Q: The target is a phenylacetic acid degradation protein from Bacillaceae: MFVNNWMKRAELRNSFDVSLGFDMIQLDGGEIILELPVSSSNLNPNGTLHGGVYASLLDIVMGVNIRNLAGHPLVTVNLNISYFATAVEGEKIIASAKILQQGYKIVSAEGEIRNYEGKLLAKGIGTFKILRS

The starting nanobody, numbered sequentially, is: EVQLVESGGGVVQPGGSLRLSCAASGFTLSDYIMYWYRQAAGIERELIASIVYEDLTYYVDSVKGRFTISRDNSENTMYLQMNSLRAEDTGLYYCAALLSGFRSGGPDEKYWGQGTLVTVSS

The predicted pose of the binder on its target:
């Protein structure tokens, strides 16, 4: 049960991520995924999952996987997202990340969000800067 | 080759139990998203349970508390334990696997078994 050292430090300092309501789960190979049970606080005025929640999950899932490998804090430089389908209250969604290229300071990653039927809801590519000091 | 083979269907009385099996070959089922679907006569196939990666499970409301999805990695087999069966549970039960290109290195592919029939009748 290695999962929570990074998350517990973030929770002490980051109320936004905690307020989203996701669980952070580390798989056996070290990959970290996020699971979000969609709640009323995650919805836009039309009653579907807010576009900002998709973006936040993608940013977080890419960032935590990079931090887990690099061992340093990082900042998002760019996040580019395509939205494919809606989600509603009561659904569970899963965010995953894959590192595309790892340089000394700059890392590129992709992420995707699927529901439990396997439907692709959103996909993103991000560029992150590792803070080495 | 990827192959999914269901078994364990049969005829059972209301309130009874069955355990379905889905034997997988051509991939390691614990690395992918696995599903149970069912199809009643004249109705579209519906998702009823998923097991995601290791142990993240999902159930639709109509089966929650009565059905349990699980897997045995040593046998590369997924199970559906169905308890407290009702007439409305009658249908053809399919297992399915999503081999995501995000994980497999190829295009997304969804594979289906041929189904196993469950009949709940008095």
């Amino acid at each position: 049960m290695f999962v929570n050292n990074w998350m517990k430090r973030a929770e002490l300092r980051n109320s936004f991520d905690v307020s989203l309501g996701f669980d952070m789960i580390q798989l056996d190979g070290g990959e970290i995924i996020l699971e979000l049970p969609v709640s009323s606080s995650n919805l836009n005025p039309n009653g579907t999952l807010h576009g900002g929640v998709y973006a936040s999950l993608l940013d977080i899932v890419m960032g935590v996987n990079i931090r887990n490998l690099a061992g340093h804090p990082l900042v998002t430089v760019n996040l580019n997202i395509s939205y494919f389908a809606t989600a509603v209250e009561g659904e569970k969604i899963i965010a995953s990340a894959k590192i595309l290229q790892q340089g000394y300071k700059i890392v590129s990653a992709e992420g995707e969000i699927r529901n439990y039927e396997g439907k692709l809801l959103a996909k993103g590519i991000g560029t992150f800067k590792i803070l080495r000091s | 080759e990827v192959q999914l083979v269901e078994s364990g269907g049969g005829v059972v009385q209301p309130g009874g139990s069955l355990r379905l099996s889905c034997a997988a070959s051509g991939f390691t089922l614990s690395d992918y998203i696995m599903y149970w679907y069912r199809q009643a006569a004249g109705i579209e196939r519906e998702l009823i349970a998923s097991i995601v990666y290791e142990d993240l499970t999902y159930y639709v409301d109509s089966v929650k508390g009565r059905f349990t999805i699980s897997r045995d990695n040593s046998e590369n087999t997924m199970y559906l334990q169905m308890n407290s069966l009702r007439a409305e549970d009658t249908g053809l039960y399919y297992c399915a696997a999503l081999l995501s290109g995000f994980r497999s290195g190829g295009p997304d592919e969804k594979y289906w078994g041929q189904g196993t029939l469950v009949t709940v009748s008095s």

A: All structures and binding effects here are predictions rather than measurements, and may be mistaken.

Q: The first candidate is L56P+F102R. The binder's L56 touches target I25, while F102 lies across target strand residues S96, A97, K98, E110, G111 and E112. How does it fare?

A: It ranks far worse than the start, which remains the parent, and has no reliable pose. Proline may distort CDR2, or arginine may replace the flat CDR3 ring poorly.

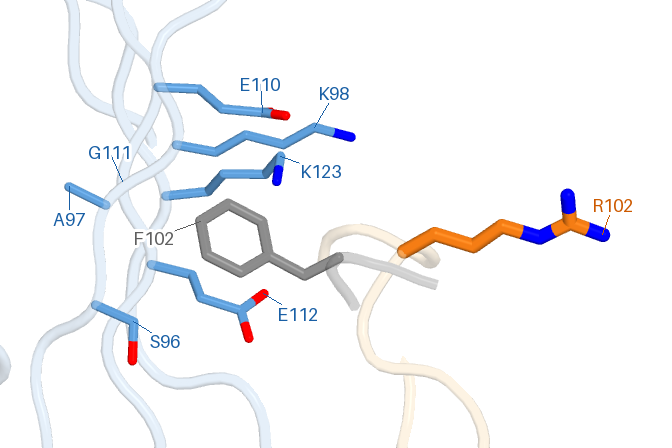
F102R overlaid on the parent's pose near target K98 and E112, with the old side chain gray, the new orange and target residues blue. The close-ups each come from a single predicted structure, whose polar contacts are dashed; only those that persist from model to model count as bonds in the text.

Q: What about E54T+R103F? E54 in CDR2 touches target L27 and D28, hydrogen-bonding to D28's backbone despite their like charges. R103 in CDR3 forms a salt bridge with target E31.

A: This pair ranks far worse and cannot be placed confidently. Threonine may fall short of the backbone, and phenylalanine cannot form a salt bridge, but neither effect is isolated.

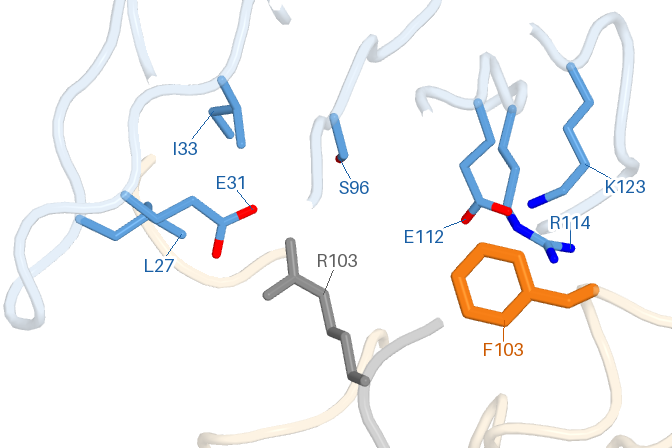
R103F overlaid on the parent's pose near target L27, E31 and I33.

Q: And S50F+Y53L, both in CDR2? S50 hydrogen-bonds to target Y116's backbone. Y53 rests against target L27 and I33 and hydrogen-bonds to S96.

A: The ranking is far worse, with no dependable pose. Phenylalanine may crowd a small polar site, while leucine lacks tyrosine's ring and hydroxyl.

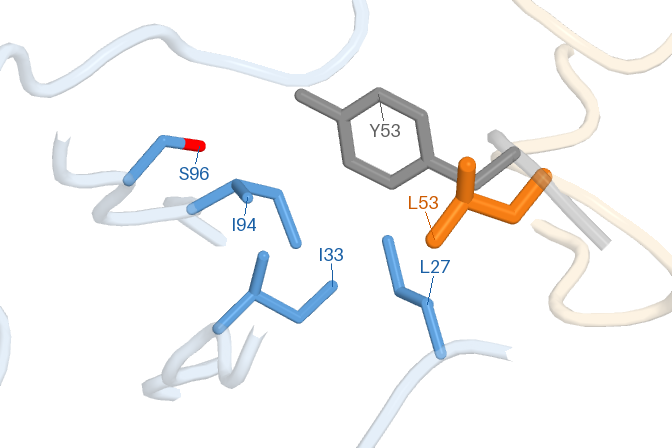
Y53L overlaid on the parent's pose beside target L27, I33, I94 and S96.

Q: Y35H+S50M alters that serine along with Y35 in CDR1, which touches target E117 and hydrogen-bonds to the backbones of E117 and G118. What happens?

A: It ranks worse, and its placement is uncertain. Histidine may not reach those backbone groups, and methionine gives up serine's hydroxyl for extra bulk.

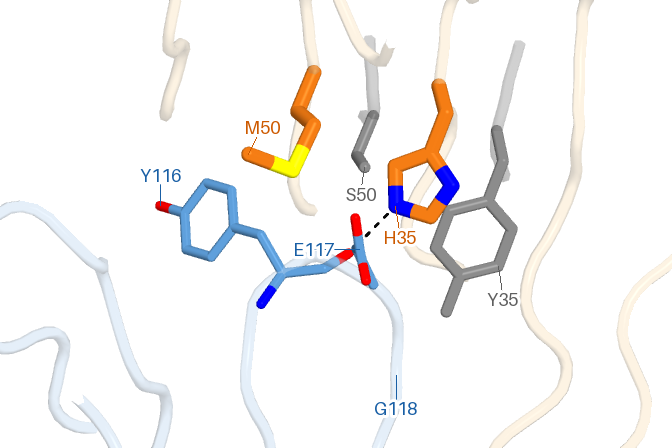
Y35H+S50M beside target Y116, E117 and G118.

Q: How does E54D+L56N do, changing the residues that meet target L27, D28 and I25?

A: Far worse than the parent, without a trustworthy pose. Aspartate keeps the charge with less reach, and polar asparagine probably suits the hydrophobic I25 less than leucine does.

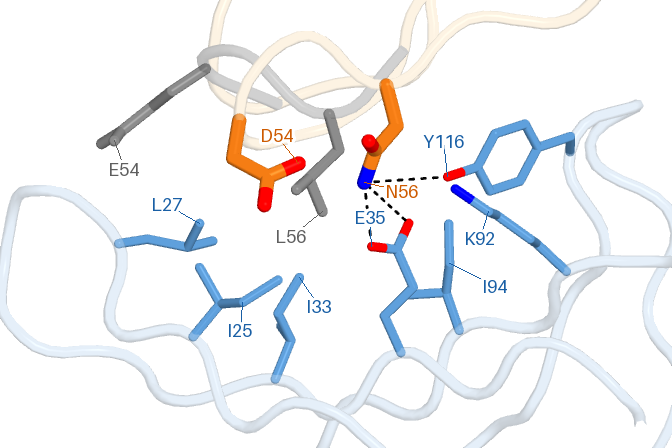
E54D+L56N near target I25, L27 and Y116.

Q: S100T changes a CDR3 serine that only grazes target E112 and R114. What follows?

A: It ranks better and becomes the parent. T100 packs against R114, and the binder's F102 gains a backbone hydrogen bond to target K98. The added methyl group may fill a gap and steady the loop.

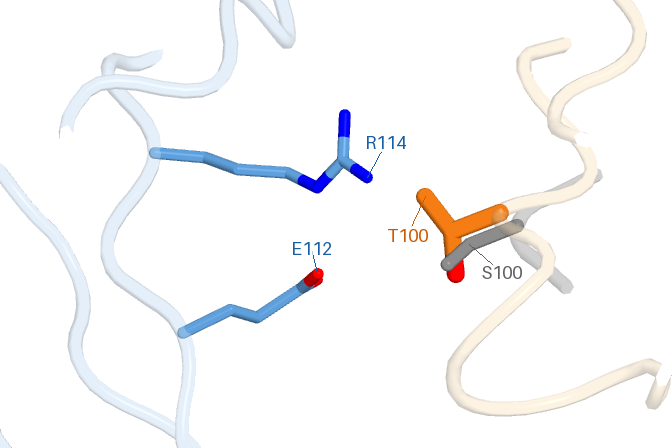
S100T beside target E112 and R114.

Q: Y35M+E54A replaces the tyrosine bonded to the target's E117 and G118 backbones and the glutamate beside D28. Where does it rank?

A: Better, so both changes carry forward. M35 packs on E117 without those hydrogen bonds, and A54 just brushes target I25 and L27. The binder's framework Y37 gains a hydrogen bond to E117, while Y53 trades its bond to target S96 for packing on I94. Repacking or reduced repulsion from D28 could help, but neither change can be credited alone.

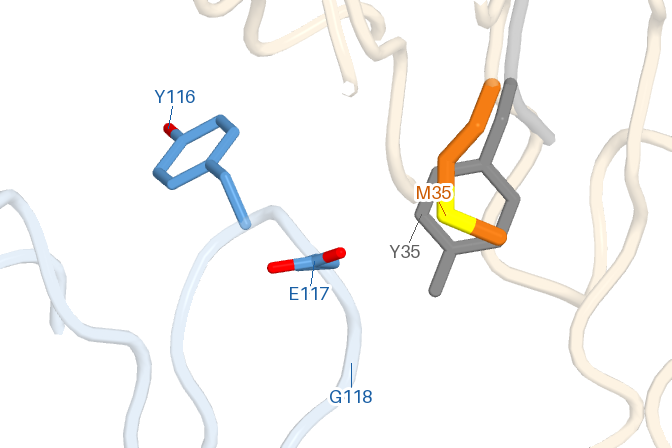
Y35M beside target Y116, E117 and G118.

Q: What about L98G+F102L in CDR3? L98 touches target G118, and F102 covers the strand patch around K98 and E112.

A: This candidate ranks far worse. The pose shifts and neither new residue keeps a steady contact, although the binder's K110 gains a hydrogen bond to target E117's backbone. Shrinking both side chains probably removes packing that anchors the loop.

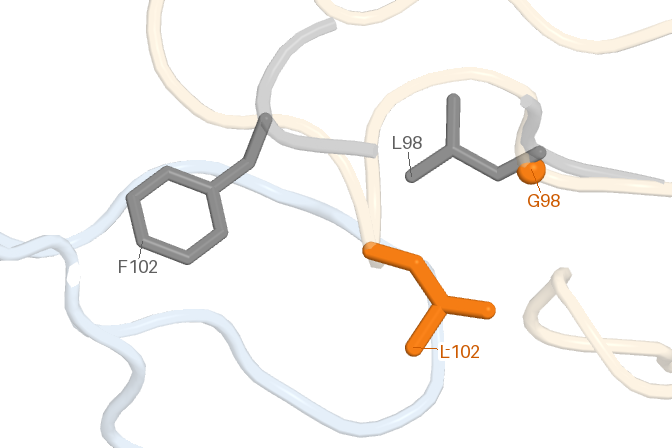
L98G+F102L, with the parent overlaid on the candidate's pose.

Q: In I33V+S50F, the binder's I33 in CDR1 skims target R114, Y116 and G118, while S50 packs on Y116 and bonds to its backbone. What is the result?

A: It ranks far worse, and no convincing pose emerges. Every candidate enlarging S50 has fallen behind, suggesting limited room or a need for the hydroxyl, though each carries a second change.

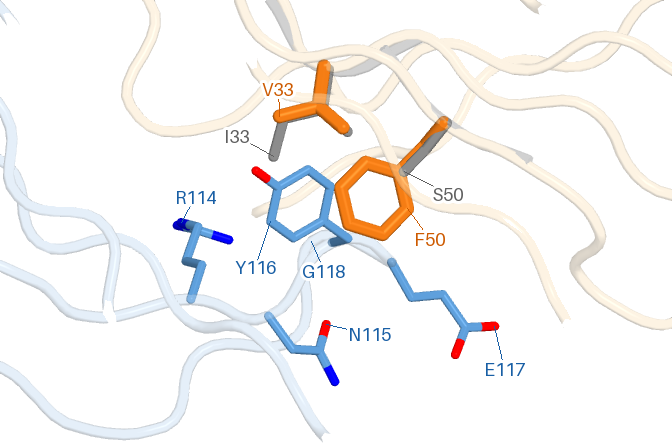
I33V+S50F overlaid on the parent's pose near target R114, Y116 and G118.

Q: What does F102T do alone, replacing the ring that spans the target's strands?

A: The design ranks worse. T102 touches and hydrogen-bonds to target E112 but leaves the rest of the patch, and the binder's Y37 loses its bond to E117. A local polar contact apparently cannot replace broad aromatic packing.

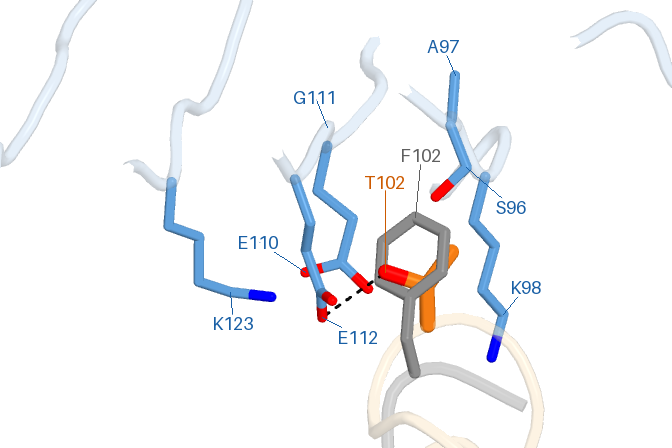
F102T near target S96, K98, E110 and E112.

Q: And D108S, at the CDR3 aspartate that forms a salt bridge with target R114?

A: That change alone ranks far worse, leaving the pose unresolved. Neutral serine cannot balance arginine's charge, so the pairing probably helps hold the interface together.

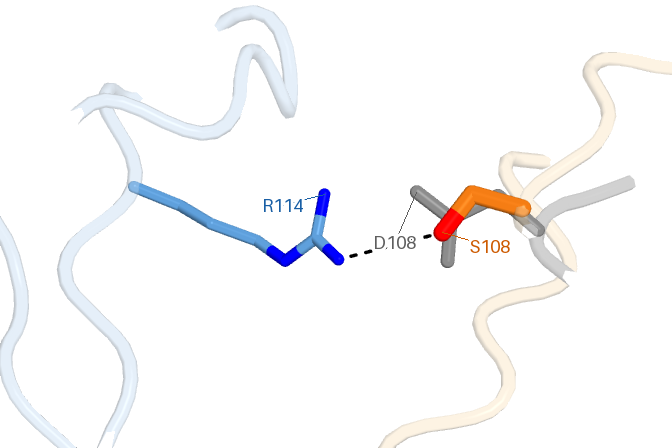
D108S beside target R114.

Q: Y53S+F102R changes the tyrosine on target L27, I33 and I94, together with the phenylalanine on the strand patch. How does it compare?

A: It falls far behind the parent, with no credible placement. Losing both rings probably strips packing from both CDR2 and CDR3.

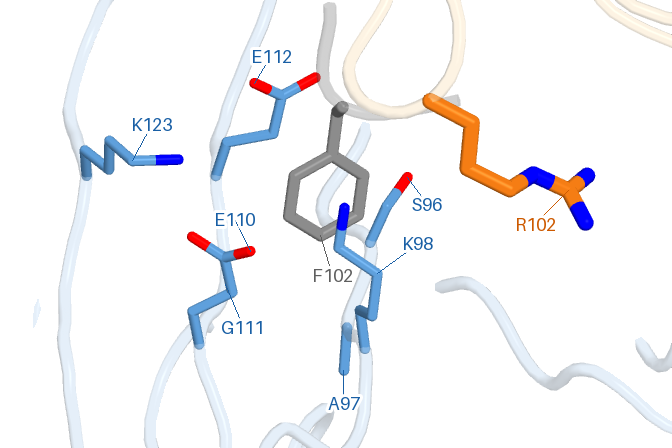
F102R overlaid on the parent's pose near target S96, K98 and E112.

Q: What of L56F+G101D? L56 now touches target I25, E35 and Y116, and G101 in CDR3 lightly contacts target K98.

A: The pair ranks far worse and gives no reliable pose, so contacts cannot explain it. Phenylalanine might be too bulky, or the loop might need glycine's flexibility.

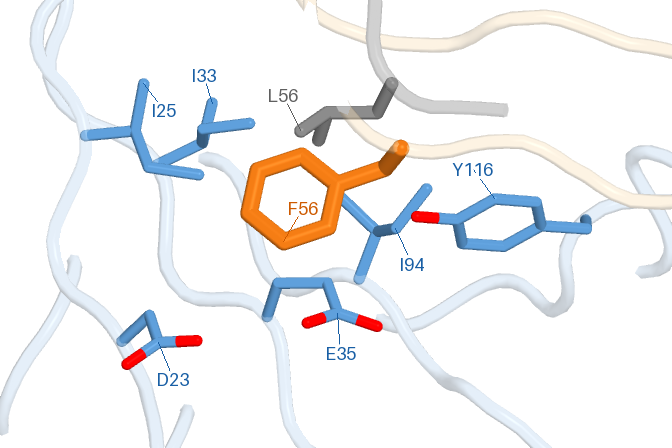
L56F near target I25, E35 and Y116.

Q: Y58V+D108E alters a CDR2 tyrosine lying against target Y116 and the aspartate paired with R114. How does it do?

A: It ranks worse, although V58 still touches Y116 and E108 keeps the salt bridge. The contacts leave the drop unexplained; valine may bury less surface, or the longer acid may fit less neatly.

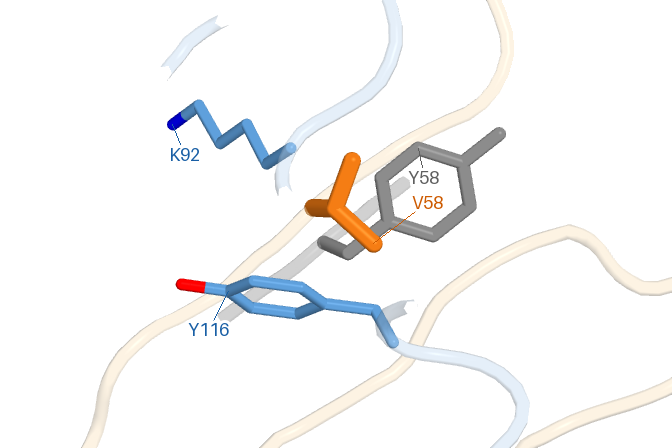
Y58V beside target K92 and Y116.

Q: I33W+A54E replaces the binder's isoleucine that skims target R114, Y116 and G118, and the alanine that brushes I25 and L27. What happens?

A: It ranks better and becomes the parent. W33 packs against R114, Y116 and G118. E54 regains its packing on L27 and D28 and its bond to D28's backbone, along with the nearby like charge. The binder's V52 and L56 lose contact with target I94 and E35 respectively, and R103 loses its salt bridge to E31.

The broad indole plausibly fills space that isoleucine leaves open, but its contribution is not isolated. Removing and restoring E54 each accompany an improvement, so the preference there stays unsettled.

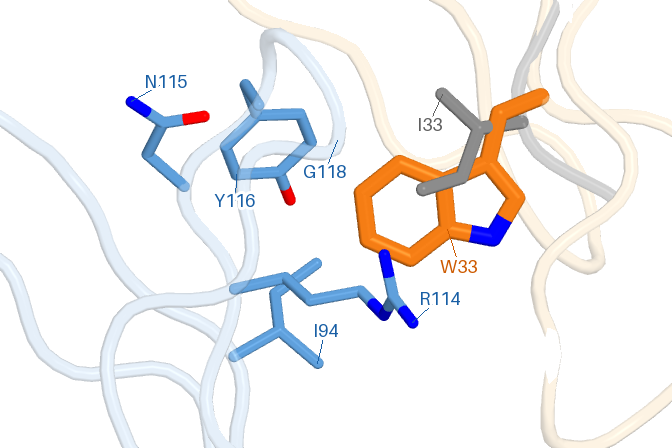
I33W beside target R114, Y116 and G118.

Q: Which design ranks best overall?

A: The one carrying I33W+Y35M+S100T, which ranks far better than the start and has a moderately confident predicted interface: EVQLVESGGGVVQPGGSLRLSCAASGFTLSDYWMMWYRQAAGIERELIASIVYEDLTYYVDSVKGRFTISRDNSENTMYLQMNSLRAEDTGLYYCAALLTGFRSGGPDEKYWGQGTLVTVSS

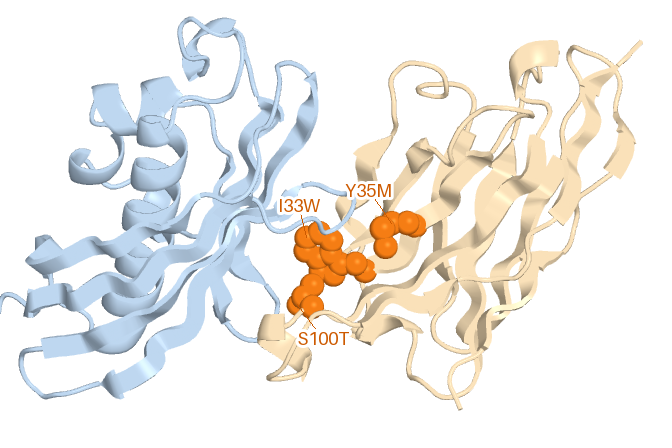
The whole final complex, with the target pale blue, the binder pale orange and side chains that differ from the start as orange spheres.

Q: What does this target want from a binder?

A: The predictions favor broad packing on its strands and a close fit around R114. Single changes give the clearest support: the binder's aromatic F102 across the strand patch, acidic D108 paired with R114, and threonine rather than serine at 100.

Paired changes suggest a large ring at binder position 33, methionine at 35 against target E117, a small hydroxyl at 50, tyrosines at 53 and 58, and leucines at 56 and 98. The predictions disfavor replacing the ring at 102 or removing the charge at 108 and, less certainly, adding bulk at 50 or replacing glycine at 101.